The target is a bacterial DNA-binding protein of the MmcQ/YjbR family. The site is formed mostly by two helical stretches and the loops beside them, a surface that mixes hydrophobic side chains with polar and charged ones. The binder is a 114-residue nanobody. None of these binders has been made or tested, and all structures and binding effects are computed.

Target sequence: MDLERARRFALSLPEAAEAPHFNYTSFRVAGKIFATAPPEGTHLHVFVDEEQREAALAIEPGFLEKLHWGKQVLGLRVTLAKAKPKFVESLLRQAWARKAPKRLL

Starting binder: QVQLVESGGGLVQAGGSLRLSCAASGSIENALFTGWYRQAPGKQRELVAAIVVDGTIYYADSVKGRFTLSRDNAKNTVYLQMNSLKPEDTAVYYCNVWALKTYWGQGTQVTVSS

Predicted structure:
């Protein structure tokens, strides 16, 4: 898949918004980031919890890796060119749901 | 709100078979993930098998060829057929569903004697 498909799906989620985050694009709900994209357009960063991350890595190691921030692992790094679109879209929905207000769930 | 009820656990001799069931109180067809984890005493919980929304079925290497995951959408039920059971398969088995919320069953004990 490509970044534009991921972007369209992220923005299709209730009250999702796009905003700059340093040199990355961010996708937010209620001001909270659930995903980011580096400027090269080759990768997507999706902020799921630890259990979701480990399961996704076991299932689809071909296009997923841990997203590191210093010593912390914040989520998943997606290689978009290799990614299965429905899997990534479902990860985006999970990440959005972790940040969304209860009224949207 | 989805409730998950596991059944089918028990005591079995090595080489034997068990079939686990997980009945959901509502539709789970749109879940990212529907599947089974297991946790042995003193160990971290591990993913055993899953059906994901894109149709992929995942099995842990330790169970490939022995376990079969299936789903009956009309009954909102997921099954884990466990054949050629080994003592190392002994664990509490948990049904798990990732929808907008993450749902867990209460767990069902599987004990495999040598």
């Amino acid at each position: 898949m490509d970044l534009e498909r991921a972007r369209r799906f992220a923005l299709s989620l209730p009250e999702a918004a796009e905003a700059p985050h340093f040199n990355y694009t961010s996708f937010r709900v209620a001001g909270k980031i659930f995903a980011t994209a580096p400027p090269e357009g080759t990768h997507l960063h999706v902020f799921v919890d630890e259990e979701q991350r480990e399961a996704a890595l076991a299932i689809e190691p071909g296009f997923l890796e841990k997203l590191h921030w210093g010593k912390q692992v914040l989520g998943l790094r997606v290689t978009l060119a290799k990614a299965k679109p429905k899997f990534v879209e479902s990860l985006l929905r999970q990440a959005w749901a972790r940040k969304a207000p209860k009224r949207l769930l | 709100q989805v409730q998950l009820v596991e059944s089918g656990g028990g005591l079995v001799q090595a080489g034997g078979s068990l079939r686990l069931s997980c009945a959901a109180s509502g539709s789970i067809e749109n879940a990212l993930f529907t599947g089974w984890y297991r946790q042995a005493p003193g160990k971290q919980r591990e993913l055993v098998a899953a059906i994901v929304v894109d149709g992929t079925i995942y099995y842990a290497d330790s169970v490939k060829g022995r376990f079969t995951l299936s789903r009956d959408n009309a009954k909102n039920t997921v099954y884990l057929q466990m054949n050629s059971l080994k003592p190392e398969d002994t664990a509490v088995y948990y049904c798990n569903v990732w929808a907008l919320k993450t749902y867990w069953g209460q767990g069902t004990q599987v004990t495999v004697s040598s």

Numbering runs sequentially along each chain, without an antibody scheme. Each trial modifies the parent, meaning the best design so far.

The first trial is N30D, in CDR1, where Asn30 has no lasting contact with the target. This variant is predicted to bind about as tightly as the parent, which stays in place. Asp30 finds no steady partner either, so the added charge probably has little to act on.

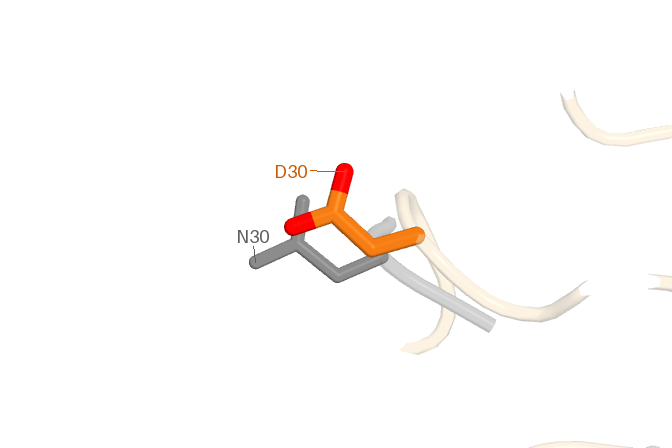
N30D, with the old side chain in gray and the new in orange; target residues, blue in these close-ups, are too distant to appear here. Dashes in these pictures mark polar contacts in a single prediction; some don't hold up in repeat predictions, and the text doesn't count them.

A50R replaces Ala50 of CDR2, which only grazes the target's Ile59. If it goes ahead, the parent is expected to be the better binder by far. The variant has no reliable modelled placement on the target. A long, charged arginine may simply not fit where a methyl group meets a hydrophobic side chain.

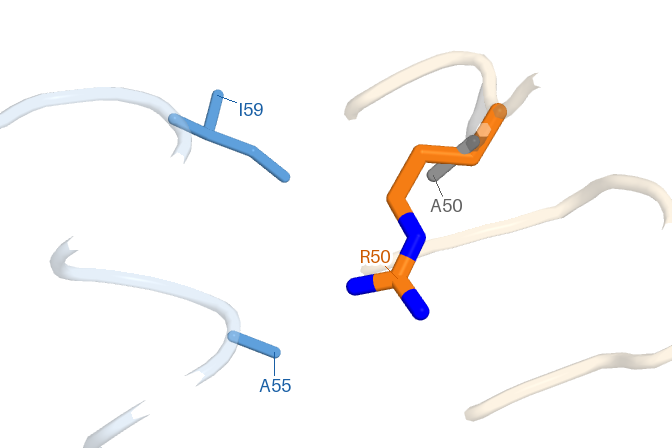
A50R beside the target's Ala55 and Ile59.

Y58D changes Tyr58 of CDR2, which rests on the target's Ala58 and Ile59. The variant is predicted to show much weaker binding than the parent. No convincing complex emerges, plausibly because aspartate removes a broad ring and brings a charge to a nonpolar patch.

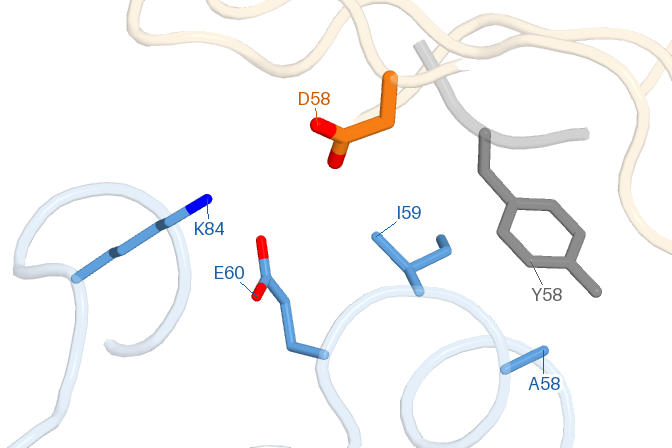
Y58D with the target's Ala58, Ile59, Glu60 and Lys84.

Y58N puts a neutral amide in place of the same ring over the target's Ala58 and Ile59. This variant is computed to bind far less tightly than the parent, and its placement is also uncertain. Charge alone therefore seems an insufficient explanation: both short, polar replacements give up the packing surface of tyrosine.

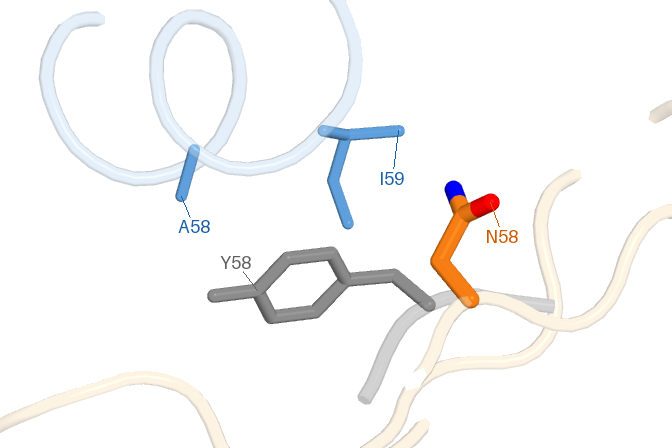
Y58N next to the target's Ala58 and Ile59.

V53P/T56D/Y58K/L100I spans CDR2 and CDR3. Val53 brushes the target's Lys86 and Ser90, and Thr56 its Glu60 and Lys84, while Tyr58 covers its Ala58 and Ile59, and Leu100 its Arg93 and Leu105. With these substitutions made, the parent remains much the better predicted binder. The variant cannot be placed with confidence. Losing Tyr58 could be enough, though the other substitutions may contribute.

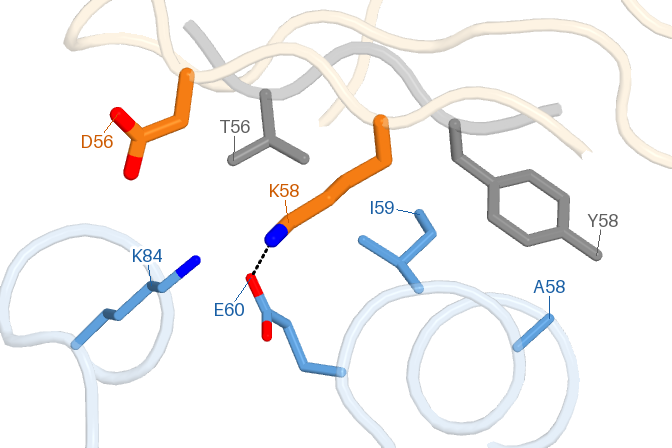
Y58K and T56D near the target's Ala58, Ile59, Glu60 and Lys84.

L32F/Y58D/L100F/T102G again changes the binder's Tyr58 and Leu100, along with Leu32, which lies against the target's Ser90 and Gln94, and Thr102, which just reaches its Gln52. Binding is expected to be far weaker than the parent's. There is no dependable bound model, as with Y58D alone, and the accompanying changes evidently do not compensate.

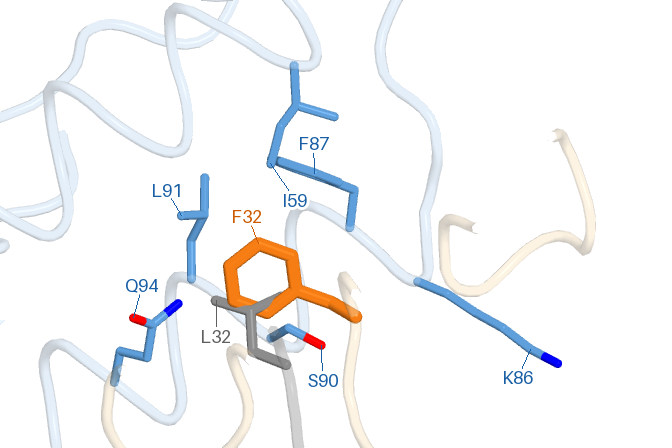
L32F among the target's Ile59, Phe87, Ser90, Leu91 and Gln94.

In D54V/Y58L/W98H/A99T, the binder's Tyr58 goes together with Asp54, which sits near the like charge of the target's Glu60. In CDR3, Trp98 leans on the target's Gln52 and Gln94, and Ala99 makes a backbone hydrogen bond to the latter. The variant is predicted to bind much less tightly than the parent. Without a trustworthy complex the cause stays open, although leucine may be a poor stand-in for the flat tyrosine ring.

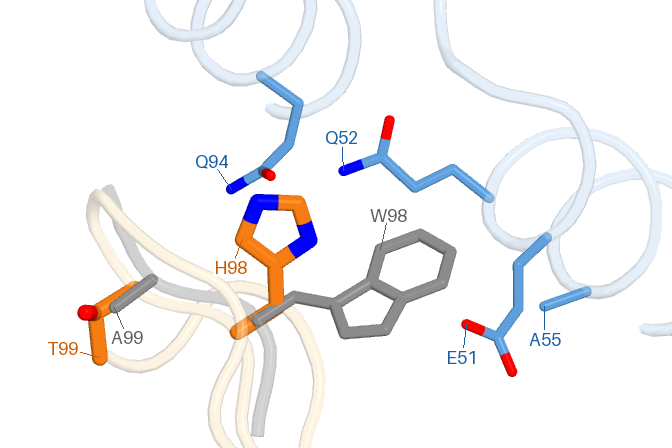
W98H and A99T, laid onto the parent's pose, with the target's Glu51, Gln52, Ala55 and Gln94.

T34V/D54G/W98S/L100G alters the binder's Thr34, which has no steady contact, and trims Asp54, Trp98 and Leu100, the neighbors of the target's Glu60, Gln52 and Arg93 respectively. If it goes ahead, the parent is roughly matched in predicted binding, so the parent is kept. Val34 still has no partner, Gly54 grazes the target's Lys86, and Ser98 hydrogen bonds to its Gln52. The backbone bond to the target's Gln94 passes from Ala99 to Gly100. Bulk in CDR3 appears dispensable in this combination, perhaps because polar contacts make up for it.

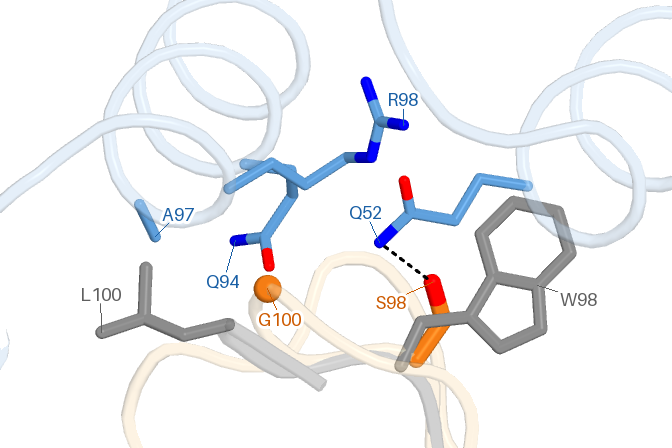
L100G and W98S with the target's Gln52, Gln94, Ala97 and Arg98, the parent laid onto the new pose.

V52S changes Val52 of CDR2, which presses against the target's Ile59 and Phe87. The variant is predicted to show much stronger binding, and it becomes the parent. Ser52 keeps the Phe87 contact, and its neighbors engage: Val53 meets the target's Phe87, Asp54 its Lys84, and Thr56 hydrogen bonds to its Glu60. The smaller, unbranched side chain probably lets the whole loop settle closer, which can be worth more than one residue's hydrophobic contact.

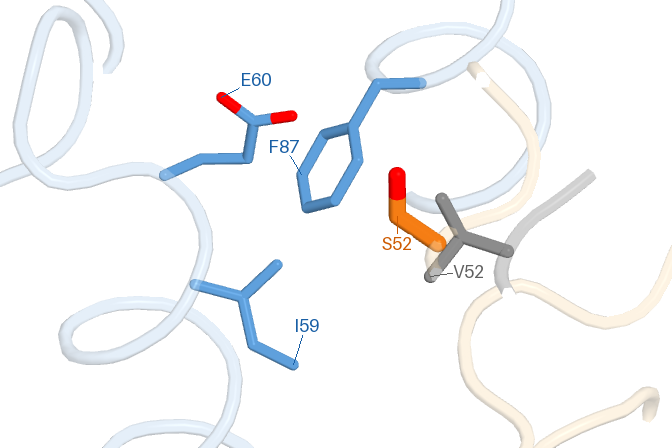
V52S with the target's Ile59, Glu60 and Phe87.

F33I replaces Phe33 of CDR1, which in this parent covers the target's Ala55, Ala56, Ile59 and Phe87. The variant is computed to bind more tightly and is carried forward. Ile33 touches the same residues, while the binder's Ser52 and Thr56 gain packing on Ile59, and Trp98 on Ala56. Salt bridges from the binder's Arg45 and Asp54 to the target's Glu51 and Lys84 are lost, as is the contact of Val53 with Phe87. The contacts give a mixed picture, but a more compact hydrophobic residue may fit this patch better.

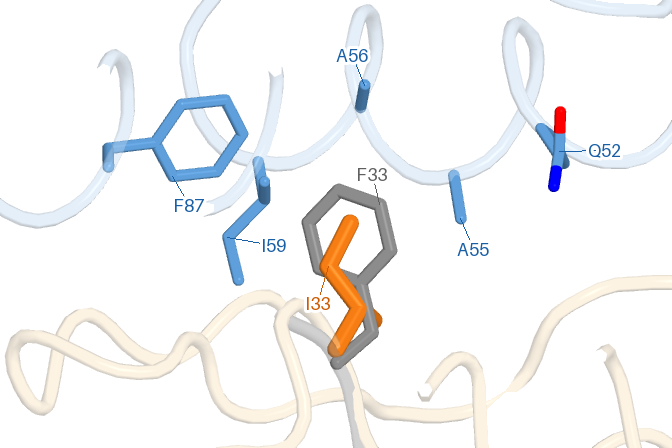
F33I facing the target's Gln52, Ala55, Ala56, Ile59 and Phe87.

N30D/W98L/A99L/L100G mostly concerns CDR3. Trp98 now spreads across the target's Val48, Gln52, Ala56, Leu91 and Gln94, and Leu100 lies on its Arg93 and Ala97. Ala99 and Leu100 both make backbone hydrogen bonds to that Gln94, and Asn30 skims the target's Ser90. With these substitutions, the parent is outperformed in predicted binding, and the variant takes over.

Asp30 still skims Ser90, Leu98 packs only against Gln52, Leu99 just grazes Gln94, and Gly100 keeps its backbone bond. Elsewhere, the binder's Tyr37 meets the target's Glu51, Arg45 regains its salt bridge there, and Val53 returns to the target's Phe87. A slimmer CDR3 may help the framework seat itself, but no single substitution can take the credit.

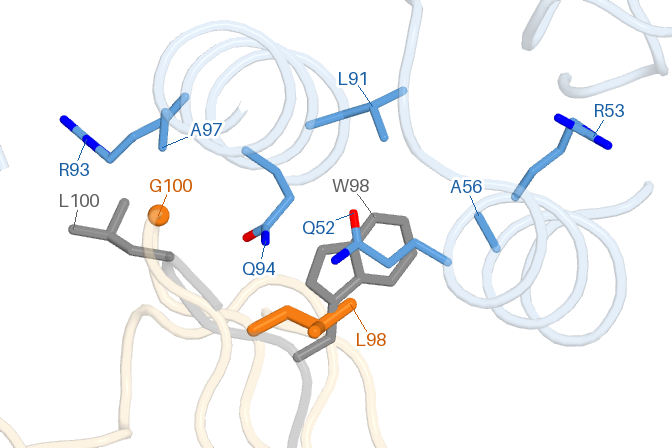
W98L and L100G with target residues including Gln52, Ala56, Leu91, Arg93 and Gln94.

L32P/I33M/S52V/D54L involves CDR1 and CDR2. Leu32 nestles among the target's Phe87, Ser90, Leu91 and Gln94, and Ile33 against its Ala55, Ala56 and Ile59. Ser52 touches the target's Phe87, and Asp54 its Lys84. The variant is expected to show far weaker binding than the parent, and it has no clear docked position. It reverses the favorable V52S, and proline may also distort CDR1.

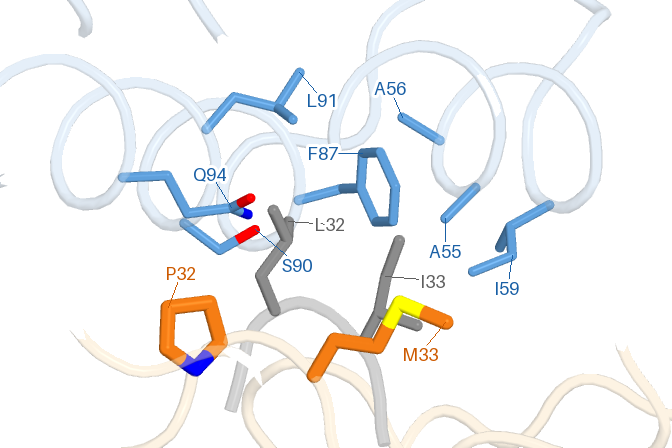
L32P and I33M with target residues including Ala55, Ile59, Phe87 and Leu91.

D54Q/T56Q/L98V/G100R includes the binder's Thr56, which rests on the target's Ile59 and hydrogen bonds to its Glu60 and Lys84. Asp54, Leu98 and Gly100 contact the target's Lys84, Gln52 and Gln94 respectively. This variant is predicted to bind far less tightly than the parent. Gln54 lies against the target's Lys84 and Lys86, Val98 stays on its Gln52, and Gln56 keeps the Lys84 bond but loses the one to Glu60. Arg100 meets the target's Arg93 and Leu105, leaving the Gln94 bond to Leu99. The lost Glu60 bond and the adjacent positive charges are both possible costs.

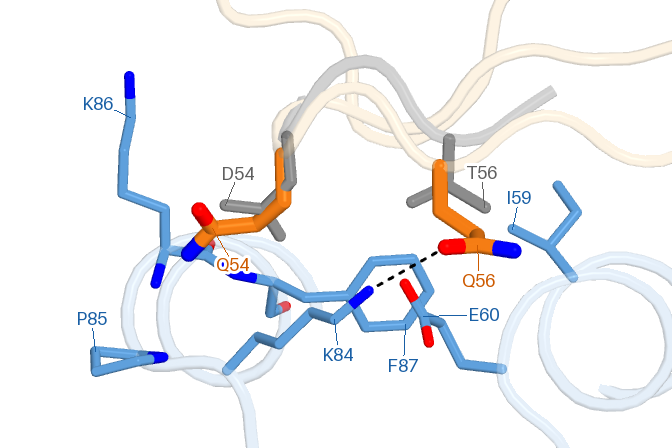
D54Q and T56Q near the target's Ile59, Glu60, Lys84 and Lys86.

I33L/D54N/Y58R/G100V changes the binder's Ile33 and Tyr58, both on the target's Ile59, plus Asp54 by its Lys84 and Gly100 by its Gln94. If it goes ahead, the parent is expected to be much the better binder. New hydrogen bonds do form, from Asn54 to the target's Glu60 and from Arg58 to the backbone of its Ala58 and Ile59. However, Leu33 misses the target's Ala56, Val100 cedes the Gln94 bond to Leu99, and the framework's Tyr37, Arg45 and Leu47 lose their contacts. Extra hydrogen bonds apparently cannot repay a poorer overall fit.

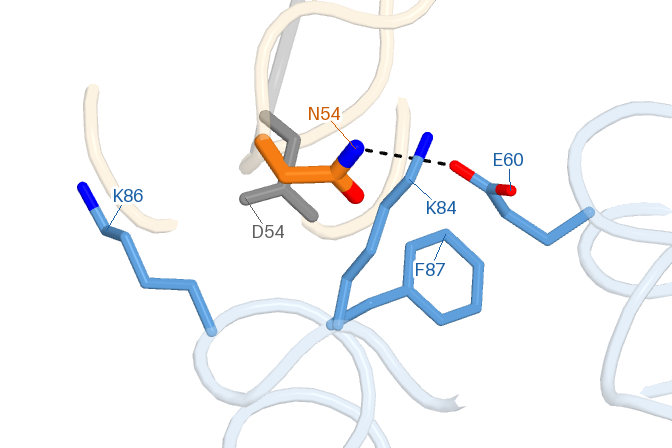
D54N with the target's Glu60, Lys84, Lys86 and Phe87.

T56W changes only Thr56, the binder residue linking the target's Ile59, Glu60 and Lys84. The modelled variant shows much weaker binding than the parent. Trp56 packs against Ile59 and bonds to its backbone, but the hydrogen bonds to Glu60 and Lys84 vanish, and the binder's Tyr37, Leu47 and Lys101 lose contacts too. The large ring probably shifts the binder as well as removing a well-placed hydroxyl.

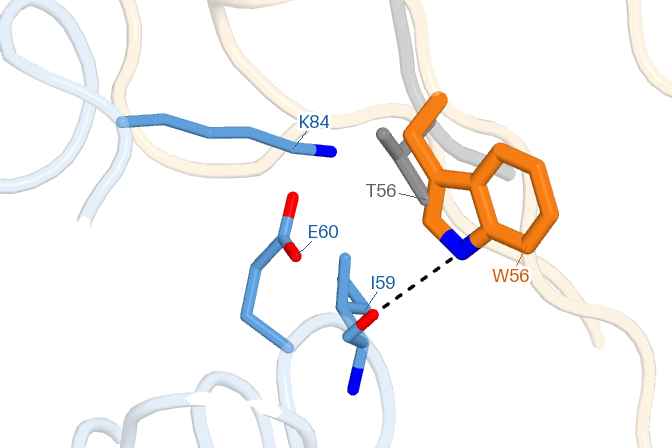
T56W beside the target's Ile59, Glu60 and Lys84.

L32N/I33M/D54F/Y58F replaces the binder's Leu32 by the target's Phe87 and Leu91, Asp54 by its Lys84, and Ile33 and Tyr58 on its Ile59. The variant is computed to bind far less tightly than the parent. No reliable complex is available to explain why, though a polar asparagine in leucine's largely hydrophobic niche is one suspect.

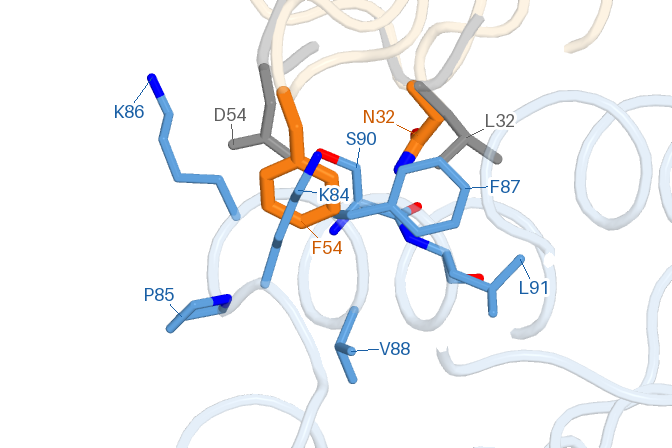
D54F and L32N, laid onto the parent's pose, with target residues including Lys84, Phe87, Ser90 and Leu91.

D30R reverses the charge of the binder's Asp30, which lightly touches the target's Ser90. With this substitution, predicted binding about matches the parent's, and the parent stays. Arg30 makes a backbone hydrogen bond to Ser90. Since asparagine, aspartate and arginine fare alike, this side chain probably matters little.

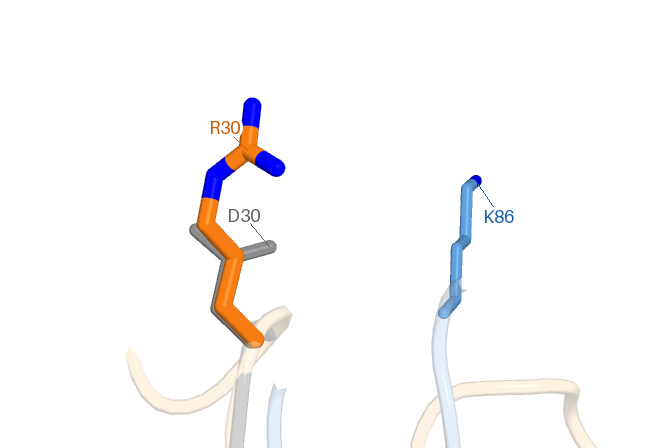
D30R near the target's Lys86.

L32R/I33L/T56V/Y58R changes Leu32, which lies against the target's Phe87 and Leu91, and the binder's Ile33, Thr56 and Tyr58, which surround the target's Ile59. The variant is expected to show far weaker binding than the parent, and its position on the target is unresolved. Charges on nonpolar patches and the missing threonine hydroxyl could each play a part.

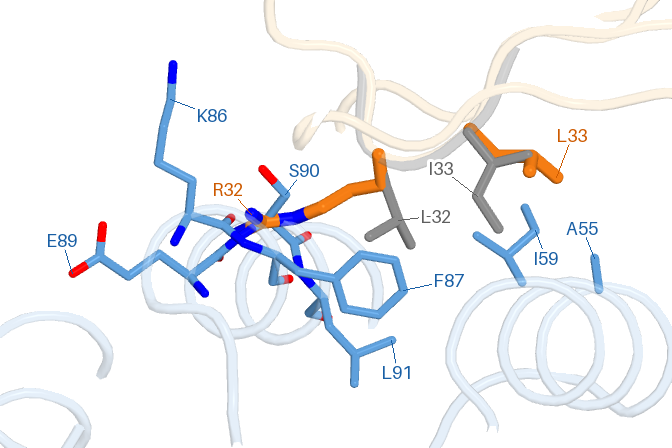
L32R and I33L, laid onto the parent's pose, with target residues including Ala55, Ile59, Phe87 and Leu91.

The best design overall is N30D/F33I/V52S/W98L/A99L/L100G. It is predicted to bind far better than the starting nanobody, with a confidently modelled interface.

Final binder: QVQLVESGGGLVQAGGSLRLSCAASGSIEDALITGWYRQAPGKQRELVAAISVDGTIYYADSVKGRFTLSRDNAKNTVYLQMNSLKPEDTAVYYCNVLLGKTYWGQGTQVTVSS

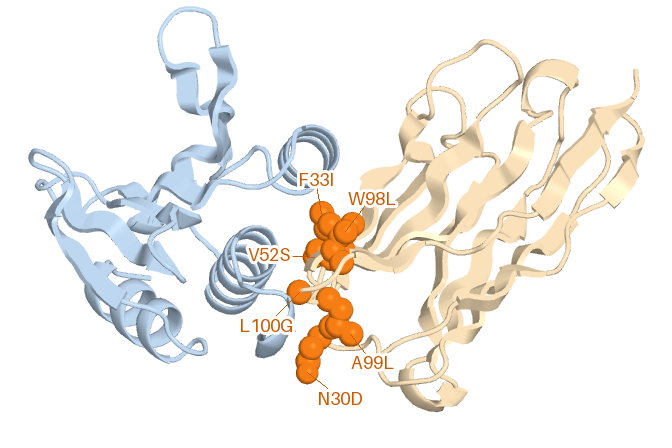
The final complex, with the target in pale blue, the binder in pale orange and the side chains that differ from the start as orange spheres.

The predictions favor a binder that fits closely around the target's Ile59 and Phe87. On the binder, that means aliphatic Leu32 and Ile33, a small serine at 52, and the ring of Tyr58, with Thr56 hydrogen bonding to the target's Glu60 and Lys84. In CDR3, the favored combination puts Leu98 against the target's Gln52 and the Gly100 backbone on its Gln94. The framework contributes too, with Tyr37, Arg45 and Trp104 gathered around the target's Glu51, while binder position 30 tolerates either charge.

The clearest things to avoid in the binder are arginine at 50, tryptophan at 56 and short polar residues at 58. Replacing Leu32 also looks risky, though it is only tried in combination. On this surface, the predicted gains come with smaller side chains at a few positions, which seem to let their neighbors reach the target.